Interviewer: What surface of the target does the binder cover?

Designer: A patch of strands and adjoining loops, mixing hydrophobic side chains with charged, mostly acidic ones. The target is a coil-containing protein from an unclassified Caudoviricetes virus, and the binder is a nanobody. All structures and binding changes here come from computation, not measurement.

Interviewer: The target sequence is MKIIEGRIVKPVPLEELKGGDVFLFENDYYMKTIGFVKDVGHLGVVNLETGDRFEMLRSEQVVPVEAELHIK

The starting nanobody, numbered sequentially along its chain, is QVQLQESGGGLVQPGGSLRLSCAASGRLALMNPMSWFRQAPGKEREFVATANYSGDLTFYADSVQGRFTVSRDNAKNTVYLQMNSLKPEDTAVYYCAISRSIDDPEDVAYWGQGTQVTVSS

In silico complex, binder last:
């Protein structure tokens, strides 16, 4: 899987992204997931390089990324 | 890369106390449940305690309930395990961990290096 970074402008709260949207956080690329997260005020994300899932605060500032997935 | 580093282990007499610390790299680690596990010689690693980001959800293994307290200082990216009324059977290597869900703290994403706790007269 190859990620090609598009143009990004400014950080936004994670809650403003849609499920499937890609963002940069702490030098890694993540995708926002949809689904239940028990810890109130948290949203699910997945690290696109490792496949690991994590929780992040809905208010956390993230950098949206226009990304392409290239399938060979 | 998430990194976890435990400290505060050592030798203590039965009935004594220790406070373990776990320093986490970055906010991602901090926003997820942080858990403590331990492994005694010849035994499997076992769950000890977990706390979510806010600290309002905490869970303990039955064997430590009432004696151990997990807490967090999110400003310092640190989680603590206060261990009171220590017993010889608490002797183990203690590990800090990032769990993927507060409902299943044994589903671990990242492990620390471990710190030795020895309870002996």
């Amino acid at each position: 899987m190859k990620i090609i970074e598009g143009r990004i402008v400014k950080p936004v709260p994670l809650e403003e992204l849609k499920g499937g949207d890609v963002f940069l956080f702490e030098n890694d690329y993540y995708m926002k997931t949809i689904g239940f997260v028990k810890d109130v005020g948290h949203l699910g994300v997945v690290n696109l390089e490792t496949g690991d899932r994590f929780e992040m605060l809905r208010s956390e500032q993230v950098v949206p990324v226009e990304a392409e997935l290239h399938i060979k | 890369q998430v990194q976890l580093q435990e400290s505060g282990g050592g030798l203590v007499q039965p009935g004594g106390s220790l406070r373990l610390s776990c320093a986490a790299s970055g906010r991602l680690a901090l926003m997820n449940p942080m858990s403590w596990f331990r492994q005694a010689p010849g035994k499997e690693r076992e769950f000890v305690a977990t706390a979510n980001y806010s600290g309002d959800l905490t869970f303990y293994a039955d064997s430590v309930q009432g004696r151990f307290t997990v807490s967090r200082d999110n400003a310092k990216n640190t989680v603590y395990l206060q261990m009171n009324s220590l017993k010889p059977e608490d002797t183990a290597v203690y590990y800090c961990a990032i769990s993927r869900s507060i409902d299943d703290p044994e589903d671990v994403a990242y492990w620390g290096q471990g710190t030795q706790v020895t309870v002996s007269s």

Each step makes replacements in the baseline, the best binder so far. Asn32, in CDR1, rests against target Phe54 and Glu55 and hydrogen-bonds to the Glu55 backbone. Does Asn32Gln leave predicted binding unchanged?

Designer: No, it goes up, and this becomes the baseline. Glutamine keeps those contacts, and its extra length may let the loop settle better. Binder Arg27 gains contact with target Phe25, and binder Tyr110 hydrogen-bonds to target Asp52, though contacts with target His42 are lost.

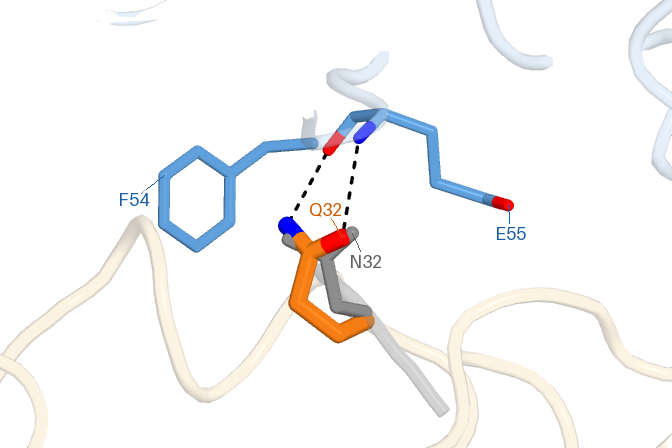
Asn32Gln beside target Phe54 and Glu55, with the old side chain gray, the new one orange and target residues blue. Only one of the repeated predictions is pictured each time, with dashes for its possible hydrogen bonds; the text counts only contacts that most of the models share.

Interviewer: Tyr53, in CDR2, lies against target Leu57. True or false: Tyr53Val would cost predicted binding.

Designer: True, a great deal. No reliable bound arrangement emerges. Valine is hydrophobic, but probably too short to stand in for the ring.

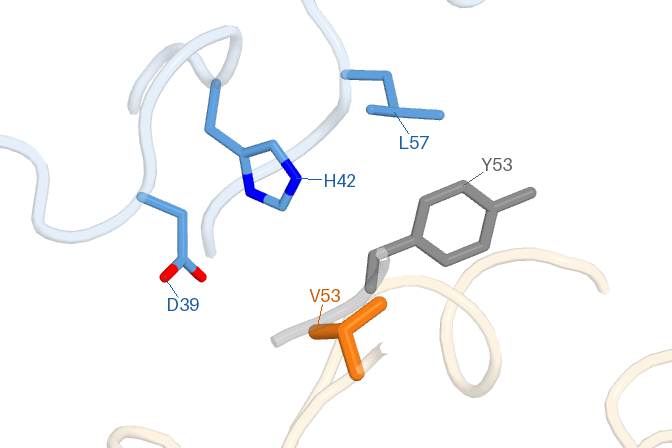
Tyr53Val with target Asp39, His42 and Leu57.

Interviewer: Gly26, in CDR1, only grazes target Glu26. What does Gly26Lys do to computed affinity?

Designer: Nothing meaningful, so the baseline stays. Lysine lies along target Glu26, hydrogen-bonds to its backbone and forms a salt bridge with target Asp28. Losses elsewhere, including binder Arg27's contact with target Phe25, may offset that.

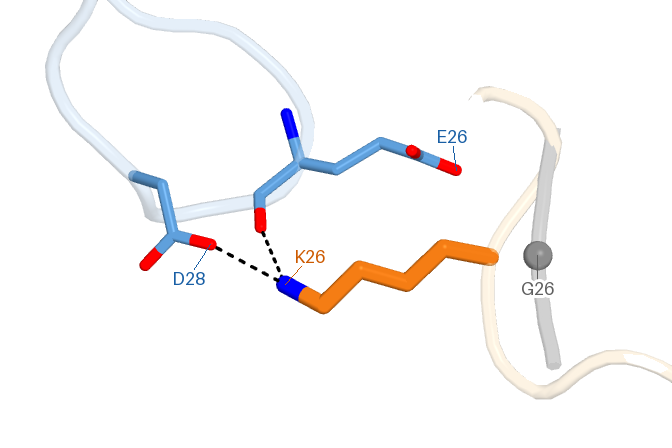
Gly26Lys with target Glu26 and Asp28.

Interviewer: Return to Tyr53, against target Leu57. Is Tyr53Arg expected to gain or lose affinity?

Designer: It loses heavily. Arginine reaches target His42 and Leu57, but binder Leu28 lets go of target Glu26 and Tyr30. A flexible, charged chain may support the binder's position less well than a ring.

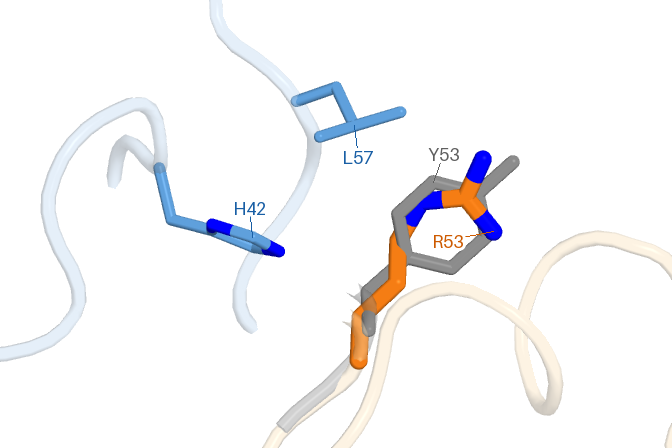
Tyr53Arg with target His42 and Leu57.

Interviewer: Met31, in CDR1, nestles among target Phe25, Met56, Leu57 and Glu60. Does Met31Tyr leave modelled binding unchanged?

Designer: No, it falls sharply. Tyrosine touches target His42 and hydrogen-bonds to Glu60, but loses Phe25, while binder Tyr53 comes off target Leu57. The rigid ring probably fits poorly where methionine can bend.

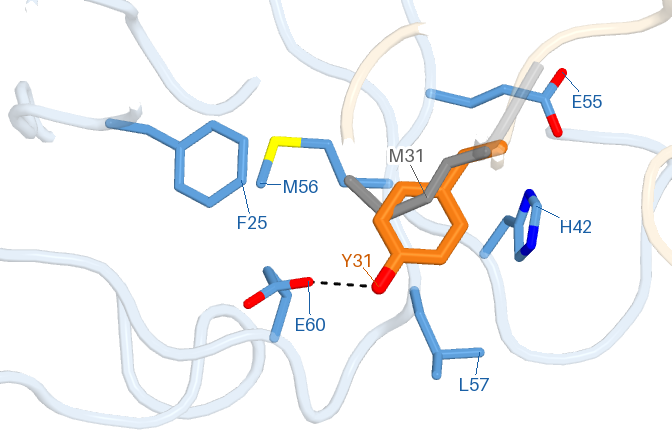
Met31Tyr among target Phe25, His42, Met56, Leu57 and Glu60.

Interviewer: Binder Leu28 sits against target Tyr30, Phe54 and Met56, its backbone bonded to Glu26. Binder Gln32 holds target Phe54 and Glu55. In CDR3, Asp107 pairs with target Arg53, and Tyr110 meets target Asp52 and Phe54. True or false: combining Leu28Asn, Gln32Ala, Asp107Ser and Tyr110Phe would cost predicted binding.

Designer: True, severely, and the complex cannot be placed with confidence. The replacements remove hydrophobic bulk, a charge and hydrogen-bonding groups together, so none can be singled out.

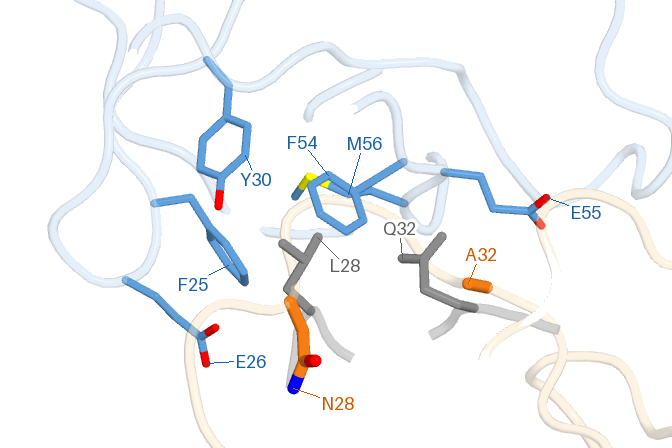
Leu28Asn and Gln32Ala, overlaid on the baseline pose, near target Tyr30, Phe54, Glu55 and Met56.

Interviewer: Arg27, in CDR1, touches target Phe25, forms a salt bridge with Glu60 and bonds through its backbone to Glu26. What does Arg27Asn do to predicted affinity?

Designer: It lowers it greatly. Asparagine merely brushes target Glu26, and neighbouring binder Leu28 loses its backbone bond there too. Arginine's reach and charge seem to secure this stretch of loop.

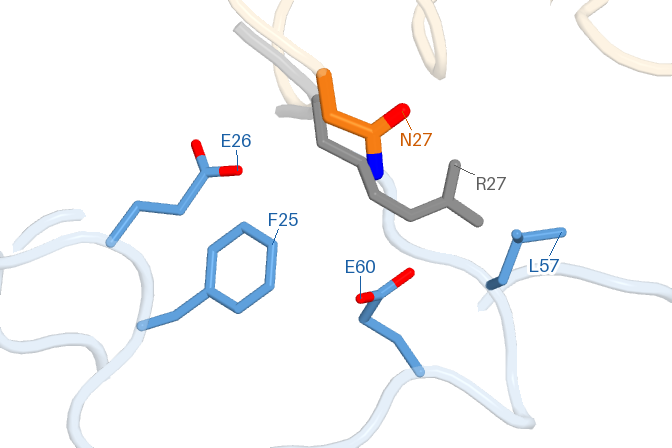
Arg27Asn with target Phe25, Glu26 and Glu60.

Interviewer: Take Tyr53 on target Leu57 again. Does Tyr53Phe gain or lose computed affinity?

Designer: Neither; affinity is conserved, and the baseline keeps tyrosine. Phenylalanine rests on target Leu57 too, suggesting that the ring matters and the hydroxyl is dispensable.

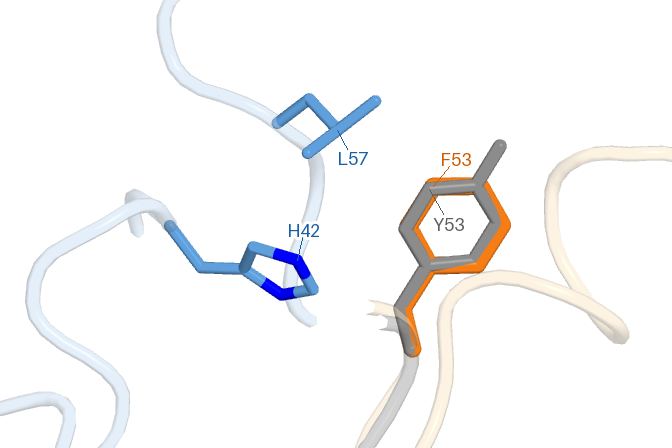
Tyr53Phe with target His42 and Leu57.

Interviewer: Leu28 occupies the patch formed by target Tyr30, Phe54 and Met56. Does Leu28Tyr leave predicted binding unchanged?

Designer: No, it drops steeply, with no dependable binding position. The space probably suits a compact hydrophobic side chain and cannot take a long ring with a polar tip.

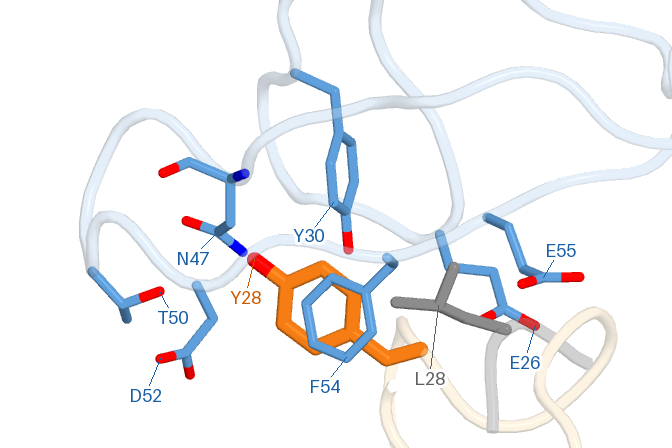
Leu28Tyr, overlaid on the baseline pose, near target Glu26, Tyr30 and Phe54.

Interviewer: True or false: Tyr53Ser, replacing the ring that leans on target Leu57, would cost modelled binding.

Designer: True, and the loss is large. Serine hydrogen-bonds to target His42 but leaves Leu57. That polar contact apparently cannot replace a broad aromatic surface.

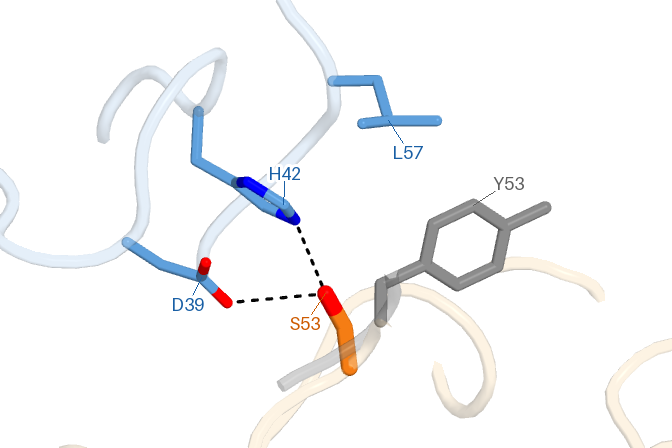
Tyr53Ser with target Asp39, His42 and Leu57.

Interviewer: Binder Gly26 skims target Glu26, and binder Met31 sits among target Phe25, Met56, Leu57 and Glu60. Binder Pro33 and Tyr53 touch target Glu55 and Leu57, respectively. What do Gly26His, Met31Tyr, Pro33Asn and Tyr53Gln together do to expected affinity?

Designer: They lower it drastically, leaving no credible complex. Met31Tyr is damaging alone, and losing the ring at binder position 53 plausibly hurts too, but their shares cannot be separated.

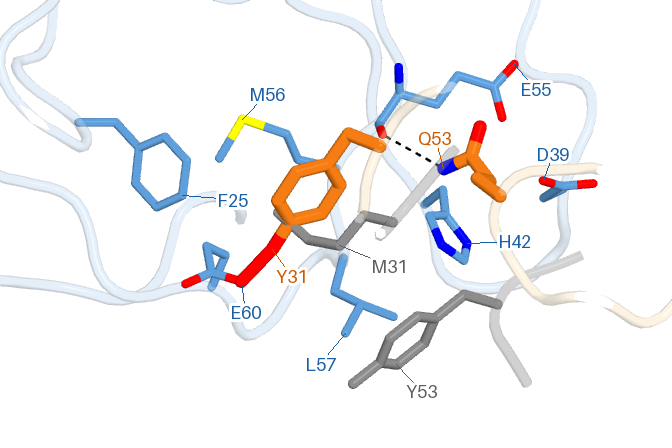
Met31Tyr and Tyr53Gln near target Phe25, His42, Met56, Leu57 and Glu60.

Interviewer: Consider Met31 alone, with those same target neighbours. Does Met31Ala gain or lose predicted affinity?

Designer: It loses substantially. Alanine reaches only target Met56, and binder Leu28 slips off target Tyr30. Taken with the tyrosine result, this suggests the site needs both length and flexibility.

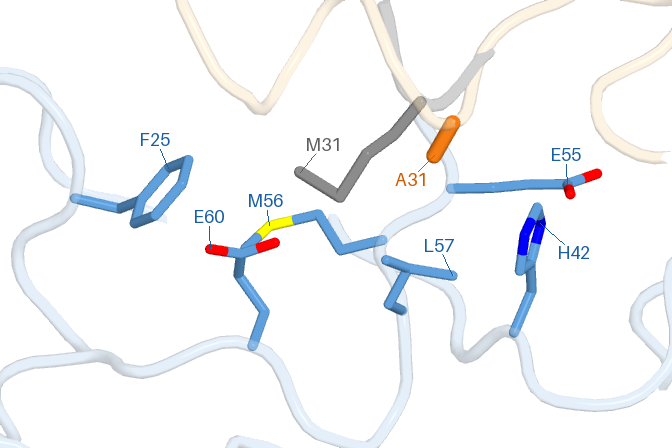
Met31Ala among target Phe25, Met56, Leu57 and Glu60.

Interviewer: Arg27 engages target Phe25, Glu26 and Glu60. Does Arg27Tyr leave computed binding unchanged?

Designer: No, it goes far down, and the binder's placement becomes uncertain. Tyrosine has bulk but, like asparagine, no positive charge for target Glu60, which probably matters.

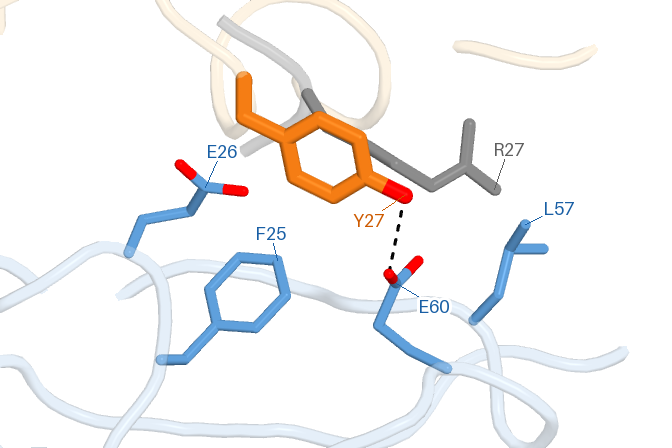
Arg27Tyr with target Phe25, Glu26 and Glu60.

Interviewer: Binder Gln32 contacts target Phe54 and Glu55, and binder Asn52 hydrogen-bonds to target Asp39. The binder's own Leu57 and Ser99 make no consistent contact. True or false: Gln32Met, Asn52Ser, Leu57Ile and Ser99Asn together would cost predicted binding.

Designer: True, by a wide margin, with no trustworthy arrangement. Losing the hydrogen-bonding amides at binder positions 32 and 52 could contribute, but the replacements are not isolated.

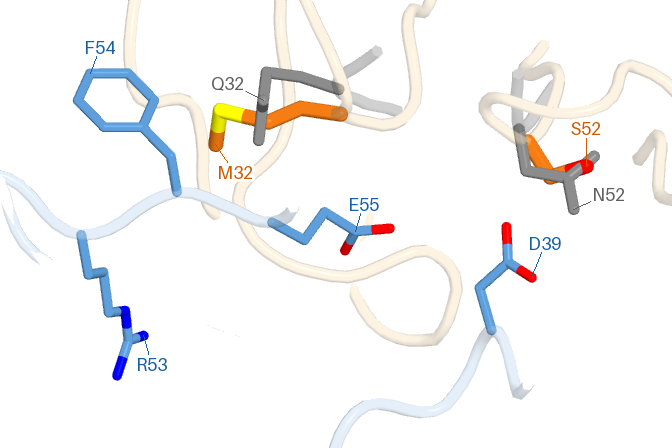
Gln32Met and Asn52Ser, overlaid on the baseline pose, near target Asp39, Phe54 and Glu55.

Interviewer: Leu28 lies against target Tyr30, Phe54 and Met56, its backbone bonded to Glu26. What does Leu28Ile do to modelled affinity?

Designer: It raises it, and isoleucine joins Gln32 in the baseline. The contacts are the same, so they don't explain the gain. Branching nearer the backbone may improve the fit or steady the loop.

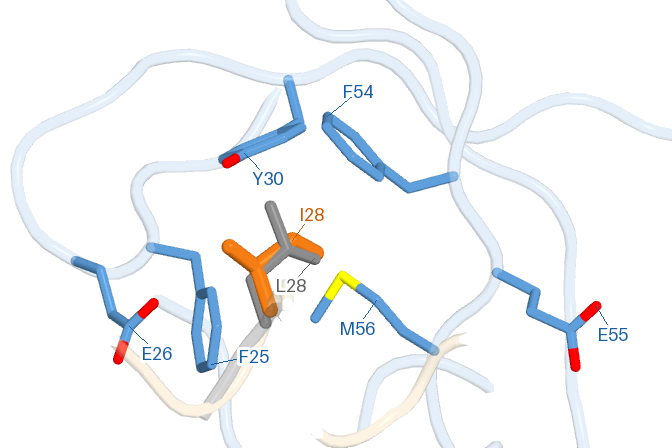
Leu28Ile with target Glu26, Tyr30, Phe54 and Met56.

Interviewer: Gln32 still touches target Phe54 and bonds to the Glu55 backbone. Is Gln32Tyr expected to gain or lose affinity?

Designer: It loses badly, and no convincing complex forms. A ring probably cannot reproduce the backbone hydrogen bond that both asparagine and glutamine make, and may crowd the target strand.

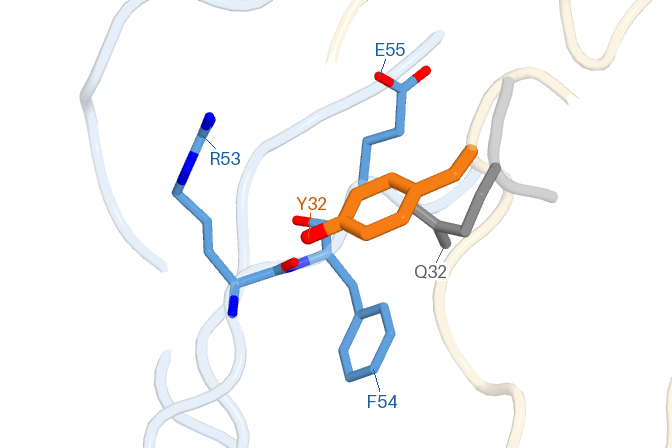
Gln32Tyr, overlaid on the baseline pose, near target Arg53, Phe54 and Glu55.

Interviewer: With Ile28 beside it, binder Arg27 still meets target Phe25, Glu26 and Glu60. Does Arg27Tyr on this baseline leave predicted binding unchanged?

Designer: No, it plunges, again without a reliable placement. The isoleucine apparently cannot make up for losing arginine and its salt bridge.

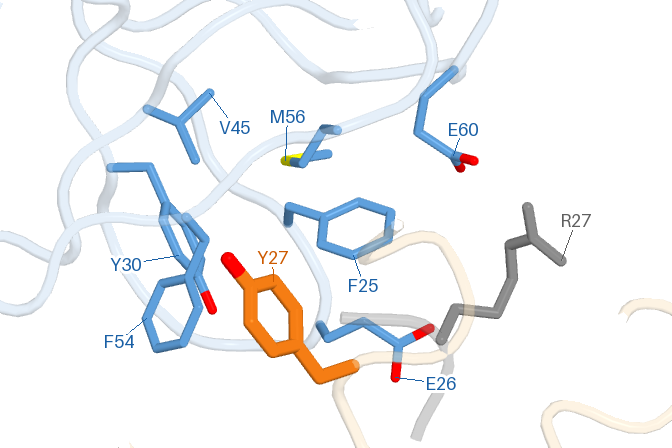
Arg27Tyr with target Phe25, Glu26, Tyr30 and Glu60.

Interviewer: Binder Gly26 hardly reaches target Glu26, and binder Asp56 and Leu57, in CDR2, have no lasting contacts. Binder Tyr110 hydrogen-bonds to target Asp52 and touches Phe54. True or false: Gly26Lys, Asp56Tyr, Leu57Met and Tyr110Arg together would cost predicted binding.

Designer: False; binding improves, and all four carry forward. In the binder, Lys26 again engages target Glu26 and Asp28, Arg110 forms a salt bridge with target Asp52, and Met57 rests on target Lys38. Binder Tyr56 makes no persistent contact. A more positive binder plausibly suits this acidic surface, but no single replacement earns the credit, and Gly26Lys alone makes no real difference on the earlier baseline.

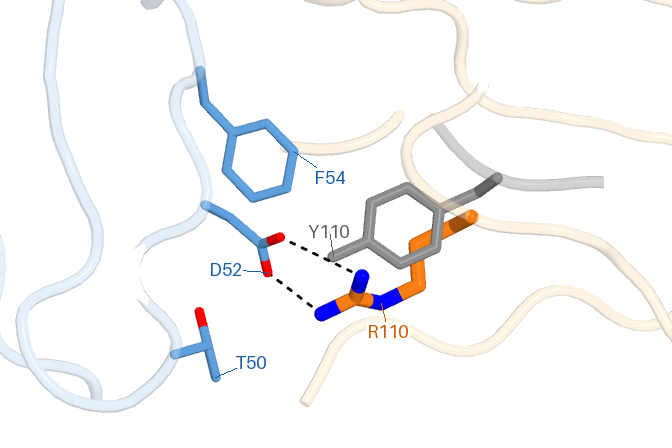
Tyr110Arg with target Thr50, Asp52 and Phe54.

Interviewer: Which design comes out best overall?

Designer: That one, with a confidently modelled interface and far better predicted binding than the start. It carries Gly26Lys, Leu28Ile, Asn32Gln, Asp56Tyr, Leu57Met and Tyr110Arg.

Its sequence is QVQLQESGGGLVQPGGSLRLSCAASKRIALMQPMSWFRQAPGKEREFVATANYSGYMTFYADSVQGRFTVSRDNAKNTVYLQMNSLKPEDTAVYYCAISRSIDDPEDVARWGQGTQVTVSS

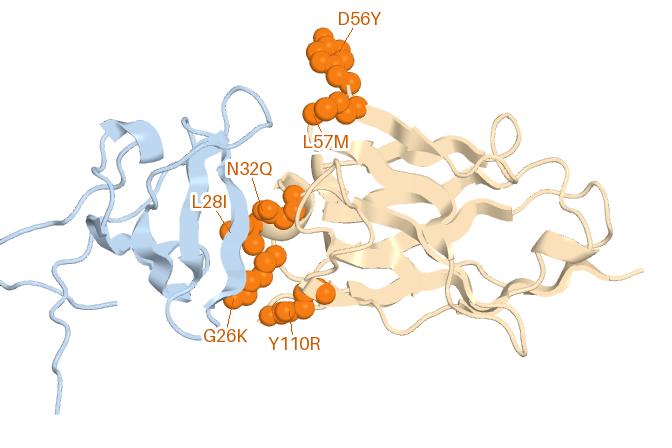
The whole final complex, with the target pale blue, the binder pale orange and side chains that differ from the start as orange spheres.

Interviewer: What does this target want from a binder?

Designer: The predictions favor an interface built around CDR1. Binder position 27 wants arginine, facing target Glu60. Position 28 wants a compact hydrophobic side chain, preferably isoleucine, against target Tyr30, Phe54 and Met56. Position 31 suits flexible methionine beside target Met56, and position 32 an amide, preferably glutamine, for the target Glu55 backbone. In CDR2, position 53 wants tyrosine or phenylalanine against target Leu57.

Around that core, the best design pairs binder Lys26, Arg110 and Asp103 with target Asp28, Asp52 and Lys38, respectively, though their individual benefits are unproven. The predictions argue against tyrosine at binder positions 27, 28, 31 and 32, shortening the side chain at 27 or 31, and giving up the ring at 53, even for a new hydrogen bond.